Student: The target is the sulfurtransferase complex subunit TusB from a Deltaproteobacteria bacterium.

Target sequence: MGTLFIFSKSPWIRRDMETWLPRVGENDQVMLIQDAVLALKKGSAAGISGRLSALRGRLWALEADLAARGLGPGGASVVDYAGAVELIAQARRVLAL

Starting nanobody: QVQLQESGGGSVQPGGSLTLSCAASGYTDGIVAMGWFRQAPGKENEGVAAIDLRSGSTTYADSVKGRFTISRDNAKDTVYLRMNSLKPEDTAIYYCASMEINRSGTYYRFYWGQGTQVTVSS

A model of the two together, with the target as the first chain:
Amino acid sequence: MGTLFIFSKSPWIRRDMETWLPRVGENDQVMLIQDAVLALKKGSAAGISGRLSALRGRLWALEADLAARGLGPGGASVVDYAGAVELIAQARRVLAL
Amino acid sequence: QVQLQESGGGSVQPGGSLTLSCAASGYTDGIVAMGWFRQAPGKENEGVAAIDLRSGSTTYADSVKGRFTISRDNAKDTVYLRMNSLKPEDTAIYYCASMEINRSGTYYRFYWGQGTQVTVSS
């Protein structure tokens, strides 16, 4: 039960993922919401793409935000709003980035 | 902007039942999910149950499936956790949590209450 890192901004506009993904530990989770789900689009920057692949089983994407942008899960586990609340509720700490 | 008030906690014997409620107030138009988590002394937080208020989909922790039921009041921003067949390991402070988004999906907020104690003991 570590830190839940929540990214909400597009990797094409903000460098939040470049800054924070190297700090995600083995007990931490990552959730992508809003425009951050664009990081799962094929052709994303190689540095981010590799770090996201290393998060298998600890990477989540909000279903509504994927659907709104016509994206598949891209290696992330998919959660609806209930799943998102539970991820937040069970985390020791939440960092909204 | 959103306030959550839990109620319904108390002491029961093993096998007993309790129903918790969580009332949301303030600017509740954007609430899309509500749920429960719990924390027992010396343990980490454990998610218990949640409901997606737009689809009605529910999620439960394995430890409570078949015993606990989350539901909502359609006329109010209130959710309930009906807890049956309570066990000593269910003893914890139960917290309500909620997720709010704006109409365009560009703004997310998460809220939780102050908790209500549930004690299951002989």

All structures and binding outcomes here are computed predictions, untested by experiment.

Is the Y108S mutant predicted to bind more tightly or more loosely than the starting design?

Tutor: Much more loosely. The binder's Tyr108, numbered sequentially along the chain, sits in CDR3, where it rests against the target's Ile33, Gln34 and Leu62 and hydrogen-bonds to Asp65. With serine, no reliable binding mode emerges. Serine keeps a hydroxyl, but probably lacks the reach and bulk for either job.

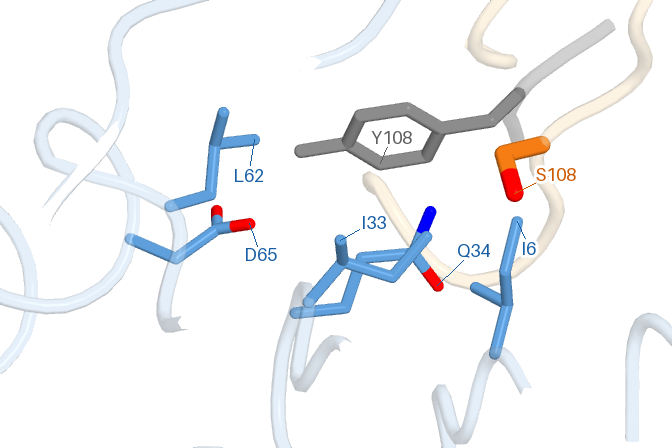
Y108S near the target's Ile33, Gln34, Leu62 and Asp65, with the old side chain gray, the new one orange and target residues blue. Each close-up shows one of several predicted models, with close polar atoms joined by dashes; a bond that most other predictions lack is treated as absent in the text.

Student: Do the predictions say T59E/F110K undermines what the starting design does well?

Tutor: Yes, severely, leaving no convincing complex. The binder's Phe110 lay against the target's Ile88, a greasy partner ill suited to lysine. In CDR2, Thr59 only grazed the target, but glutamate there could repel its nearby Glu86. Either mutation might be responsible.

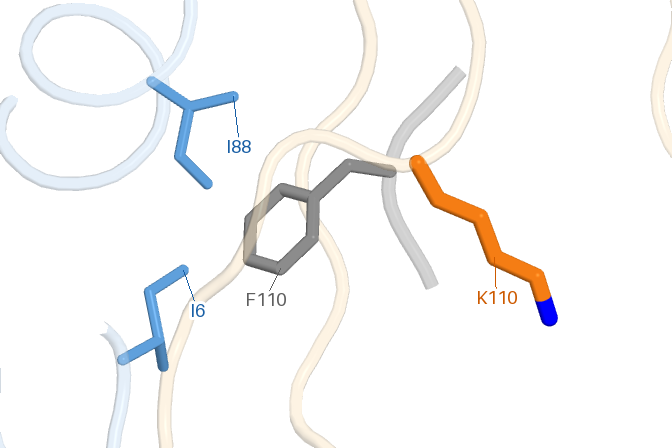
F110K, laid onto the earlier design's pose, near the target's Ile6 and Ile88.

Student: Is M34D/A50D predicted to bind worse?

Tutor: Yes, far worse, with no dependable placement. The binder's Ala50 sat against the target's Ala82 and Glu86, so aspartate would bring like charges together. Met34 in CDR1 only brushed the target's Val85, but this position usually faces the nanobody's core, where a charge could disturb folding.

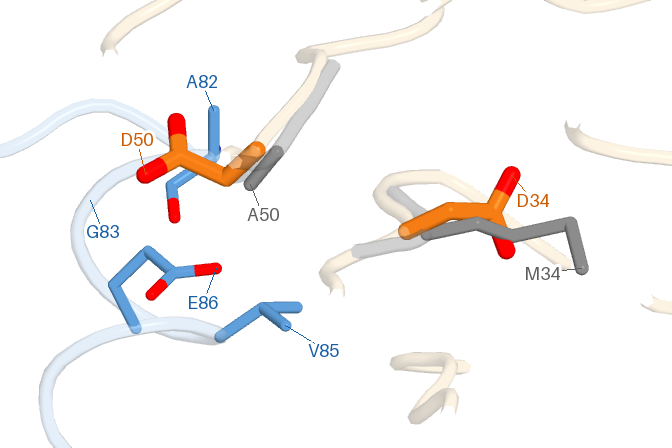
A50D and M34D, laid onto the earlier design's pose, near the target's Ala82, Val85 and Glu86.

Student: What is the expected effect of T59R on binding?

Tutor: Essentially none. Where threonine skimmed the target's Ala82 and Gly83, arginine lies against both and forms a salt bridge with Glu86. However, the binder's Val48 and Ala50 lose their contacts with Glu86, which may offset the gain. We keep the starting design.

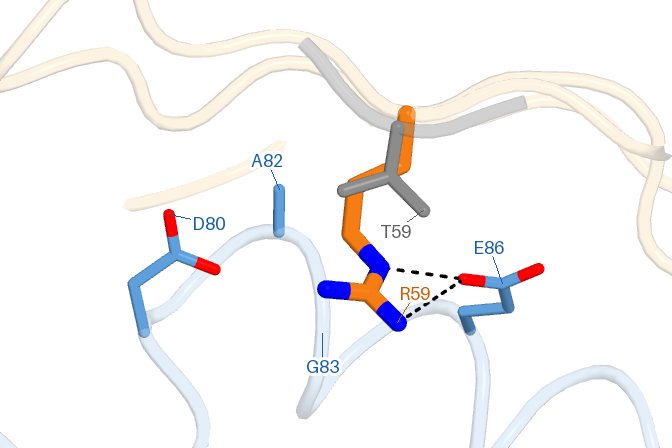
T59R near the target's Asp80, Ala82, Gly83 and Glu86.

Student: Does F110W give a tighter or a looser binder in the model?

Tutor: Tighter. Phenylalanine reached the target's Ile88, while tryptophan also covers Ile6, Val94 and Ala96 on its strands. The larger ring appears to fill this hydrophobic patch better. The binder's Tyr108 also gains packing against the target's Asp65 and Tyr81, although Thr106 loses a backbone hydrogen bond to Gln34. This becomes the best design so far.

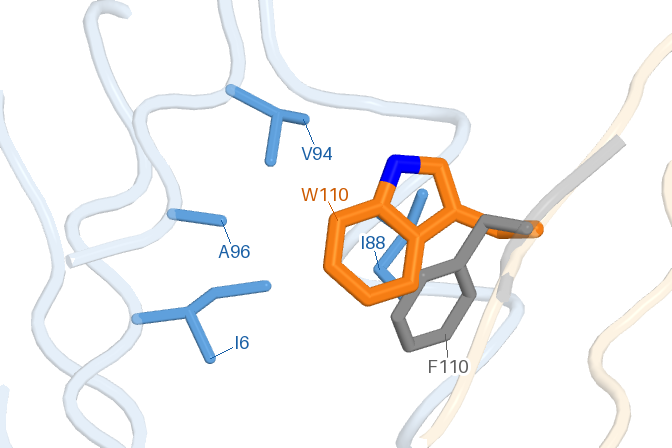
F110W near the target's Ile6, Ile88, Val94 and Ala96.

Student: Is T59S/G105P predicted to undermine the best design so far?

Tutor: Yes, badly. Ser59 gains a hydrogen bond to the target's Glu86, but Gly105's backbone bond to the target's Gln34 disappears, and proline makes no lasting contact. Tyr108 also loses its added packing. Proline is rigid and has no backbone NH, so it may distort CDR3, though neither mutation is tested alone.

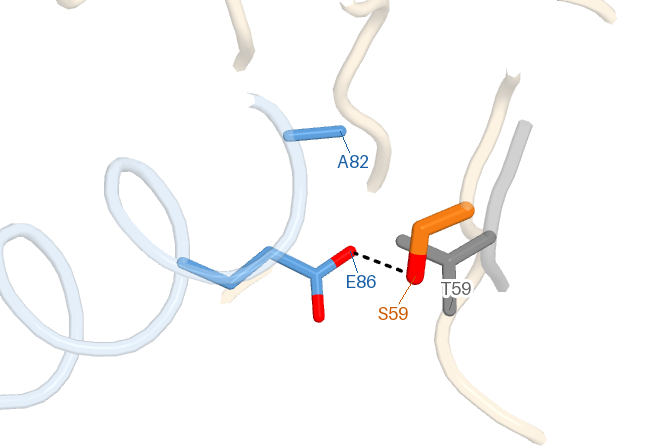
T59S near the target's Ala82 and Glu86.

Student: With Trp110 in place, is T59R predicted to bind worse than the best design so far?

Tutor: No, they're comparable. Arginine again replaces a glancing contact with packing on the target's Ala82 and Gly83 and a salt bridge to Glu86. Perhaps stripping water from those charges costs about what pairing them returns. Thr59 stays for now.

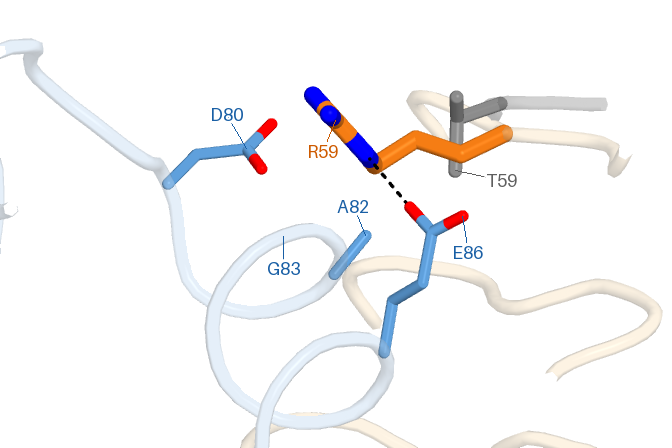
T59R near the target's Asp80, Ala82, Gly83 and Glu86.

Student: What should I expect V32I/T59I to do to binding?

Tutor: Expect a large decline. Ile32 in CDR1 touches the target's Tyr81 as valine did, and Ile59 settles against Ala82. Elsewhere, though, the binder's Trp110 loses the target's Val94 and Ala96, and its Glu44 loses a hydrogen bond to the target's Met1 backbone. The branched side chains may shift the whole binder, but the local contacts don't show how.

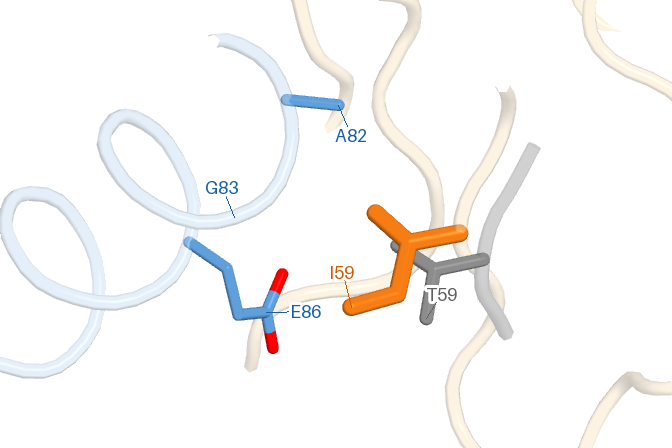
T59I near the target's Ala82, Gly83 and Glu86.

Student: Is the predicted grip tighter or looser with A33F?

Tutor: Far looser. The binder's Ala33 in CDR1 nestled against Tyr81 and Val85 on the target's helix, and with phenylalanine the model finds no credible fit. The chemistry suits those neighbors, so the likely trouble is lack of room.

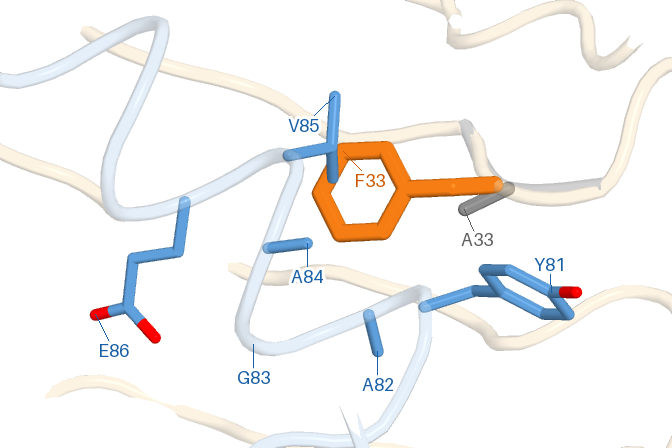
A33F, laid onto the earlier design's pose, near the target's Tyr81, Ala82 and Val85.

Student: Does T106R/Y108F undermine the best design so far, by prediction?

Tutor: Yes, heavily, and its position on the target becomes uncertain. Phenylalanine keeps Tyr108's ring but cannot hydrogen-bond to the target's Asp65. Arginine adds bulk and charge where Thr106 just grazed the target's Gln34. The missing hydroxyl is a plausible cause, but this pair doesn't isolate it.

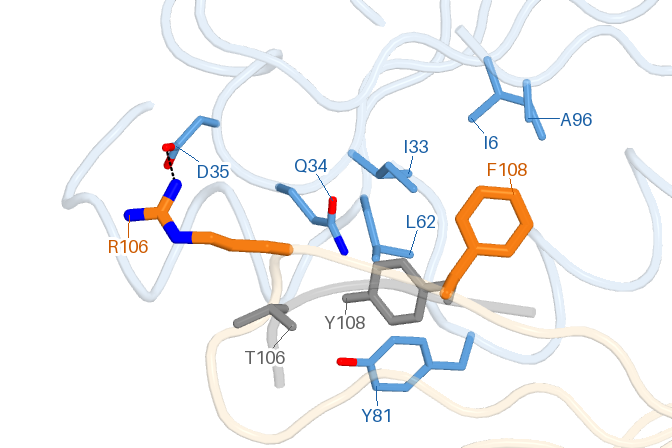
Y108F and T106R near the target's Ile33, Gln34, Leu62 and Tyr81.

Student: Is A33G/T59R modelled as a worse binder?

Tutor: No, it's better, and both mutations carry forward. Gly33 only skims the target's Tyr81 and Val85, where alanine pressed on them, and Arg59 makes its salt bridge with Glu86. The binder's Trp112 gains the target's Val94, while Met99 loses Val85. Since T59R alone changed little, the benefit seems to need glycine, alone or together with arginine. Removing a methyl may let the helix seat more comfortably.

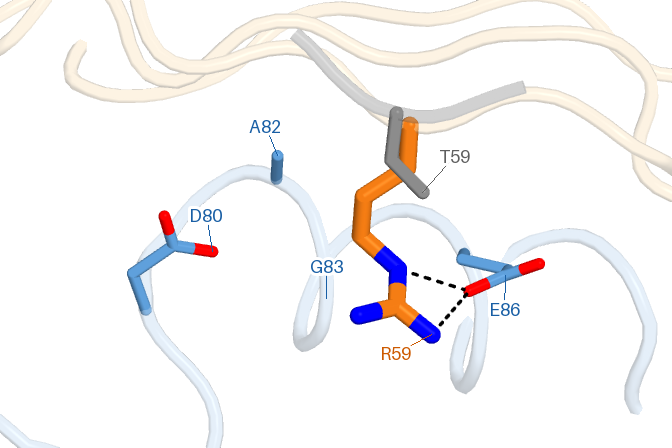
T59R near the target's Asp80, Ala82, Gly83 and Glu86.

Student: How is A97N expected to affect binding?

Tutor: It is expected to enhance it. Ala97, at the base of CDR3, hardly reached the target's Val85 and Ala89. Asparagine hydrogen-bonds to the backbone of Val85, which probably explains the gain: even a hydrophobic residue offers a polar partner in its main chain. This is now the best design so far.

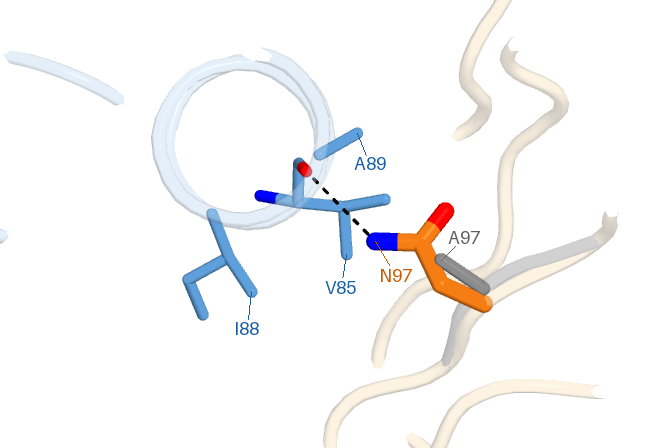
A97N near the target's Val85, Ile88 and Ala89.

Student: Does G33L/I51G come out tighter or looser in the predictions?

Tutor: Much looser, with no trustworthy pose. Leucine puts bulk beside the target's Tyr81 and Val85, where phenylalanine also fared poorly. The binder's Ile51 scarcely met the target's Ala82, but removing its side chain could destabilize CDR2, so both mutations are suspects.

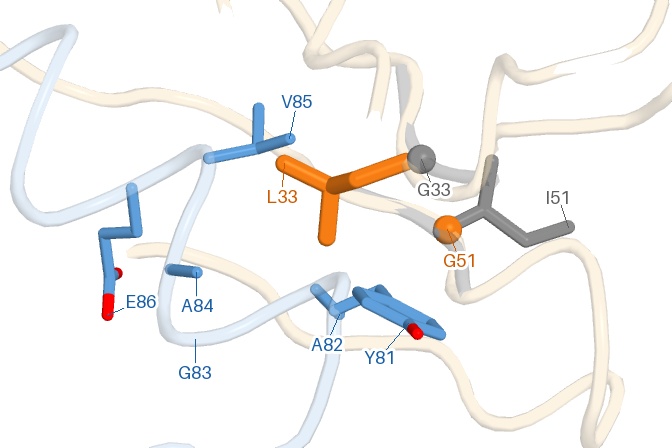
G33L and I51G, laid onto the earlier design's pose, near the target's Tyr81, Ala82 and Val85.

Student: Would D52E undermine the modelled interaction?

Tutor: Yes, greatly, and no well-defined complex remains. The binder's Asp52 in CDR2 fitted against the target's Asp80, Tyr81 and Ala82 and hydrogen-bonded to Tyr81's backbone, despite the like charge on Asp80. Glutamate's extra carbon probably spoils that geometry and may worsen the repulsion.

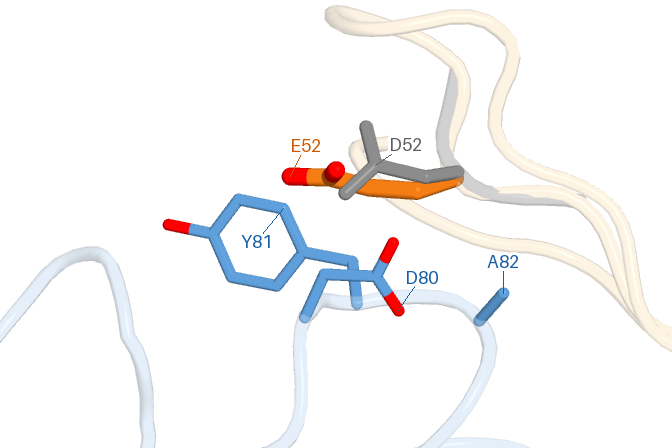
D52E, laid onto the earlier design's pose, near the target's Asp80, Tyr81 and Ala82.

Student: Is G33F/Y107F predicted to be worse at binding?

Tutor: Yes, much worse, without a believable docking. The binder's Tyr107 had only a marginal contact with the target's Gln34, and the effect of losing its hydroxyl is unclear. Crowding of the target's Tyr81 and Val85 is the likelier cause, since Phe33 alone was enough for a large drop earlier.

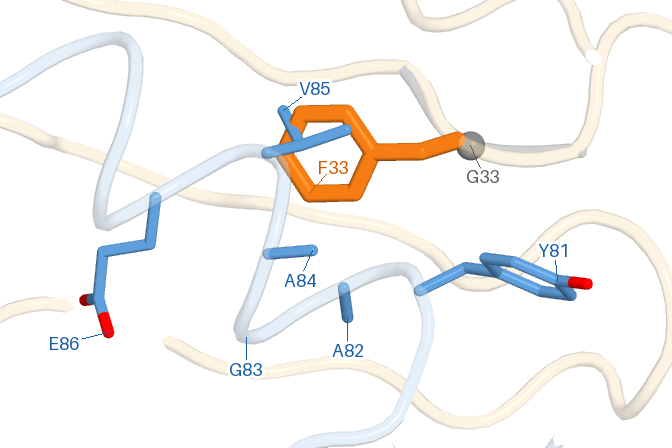
G33F, laid onto the earlier design's pose, near the target's Tyr81, Ala82 and Val85.

Student: And the expected effect of V32W/M34F?

Tutor: A steep loss of binding, with no settled arrangement. The binder's Val32 leaned on the target's Tyr81, and Met34 lightly touched Val85. The aromatic rings may crowd the helix or reshape CDR1, but their effects can't be separated.

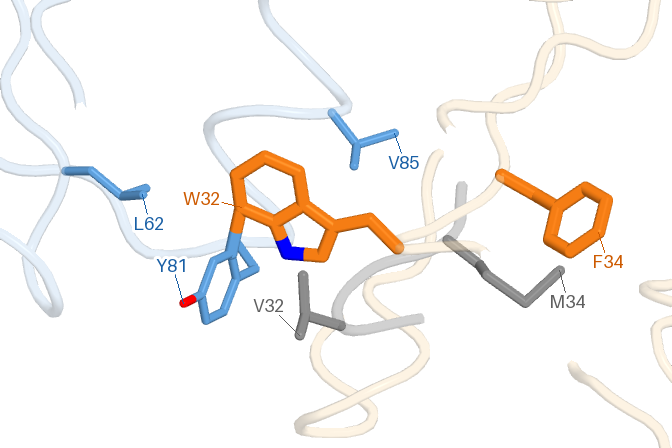
V32W and M34F near the target's Leu62, Tyr81 and Val85.

Student: Which design is best overall?

Tutor: The one carrying A33G/T59R/A97N/F110W. It is predicted to bind far better than the start, with a confidently modelled interface.

Final sequence: QVQLQESGGGSVQPGGSLTLSCAASGYTDGIVGMGWFRQAPGKENEGVAAIDLRSGSTRYADSVKGRFTISRDNAKDTVYLRMNSLKPEDTAIYYCNSMEINRSGTYYRWYWGQGTQVTVSS

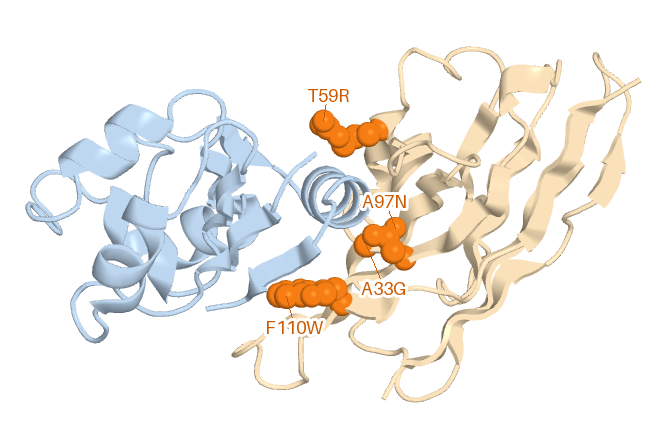
The whole final complex, with the target pale blue, the binder pale orange and side chains that differ from the start as orange spheres.

Student: What does this target want from a binder?

Tutor: The predictions favor large aromatics in CDR3 and a compact face against the helix running from the target's Tyr81 to Gln90. Binder position 110 suits tryptophan, which covers the target's Ile6, Ile88, Val94 and Ala96, with Trp112 alongside. Position 108 suits tyrosine, with its ring on the target's Ile33, Gln34 and Leu62 and a hydrogen bond to Asp65.

Along the helix, they favor small residues at binder positions 32, 33 and 50, with glycine at 33. Polar groups need the right reach, as with Asp52 and Asn97, which bond to the target's backbone at Tyr81 and Val85. Arg59 complements the target's Glu86 but brings no clear gain by itself.

The predictions argue against bulk at binder position 33, shrinking Tyr108 or lengthening Asp52. Less certainly, because these mutations came in pairs, they discourage proline at 105, charge at 34 or 110, and acidic side chains facing the target's Glu86.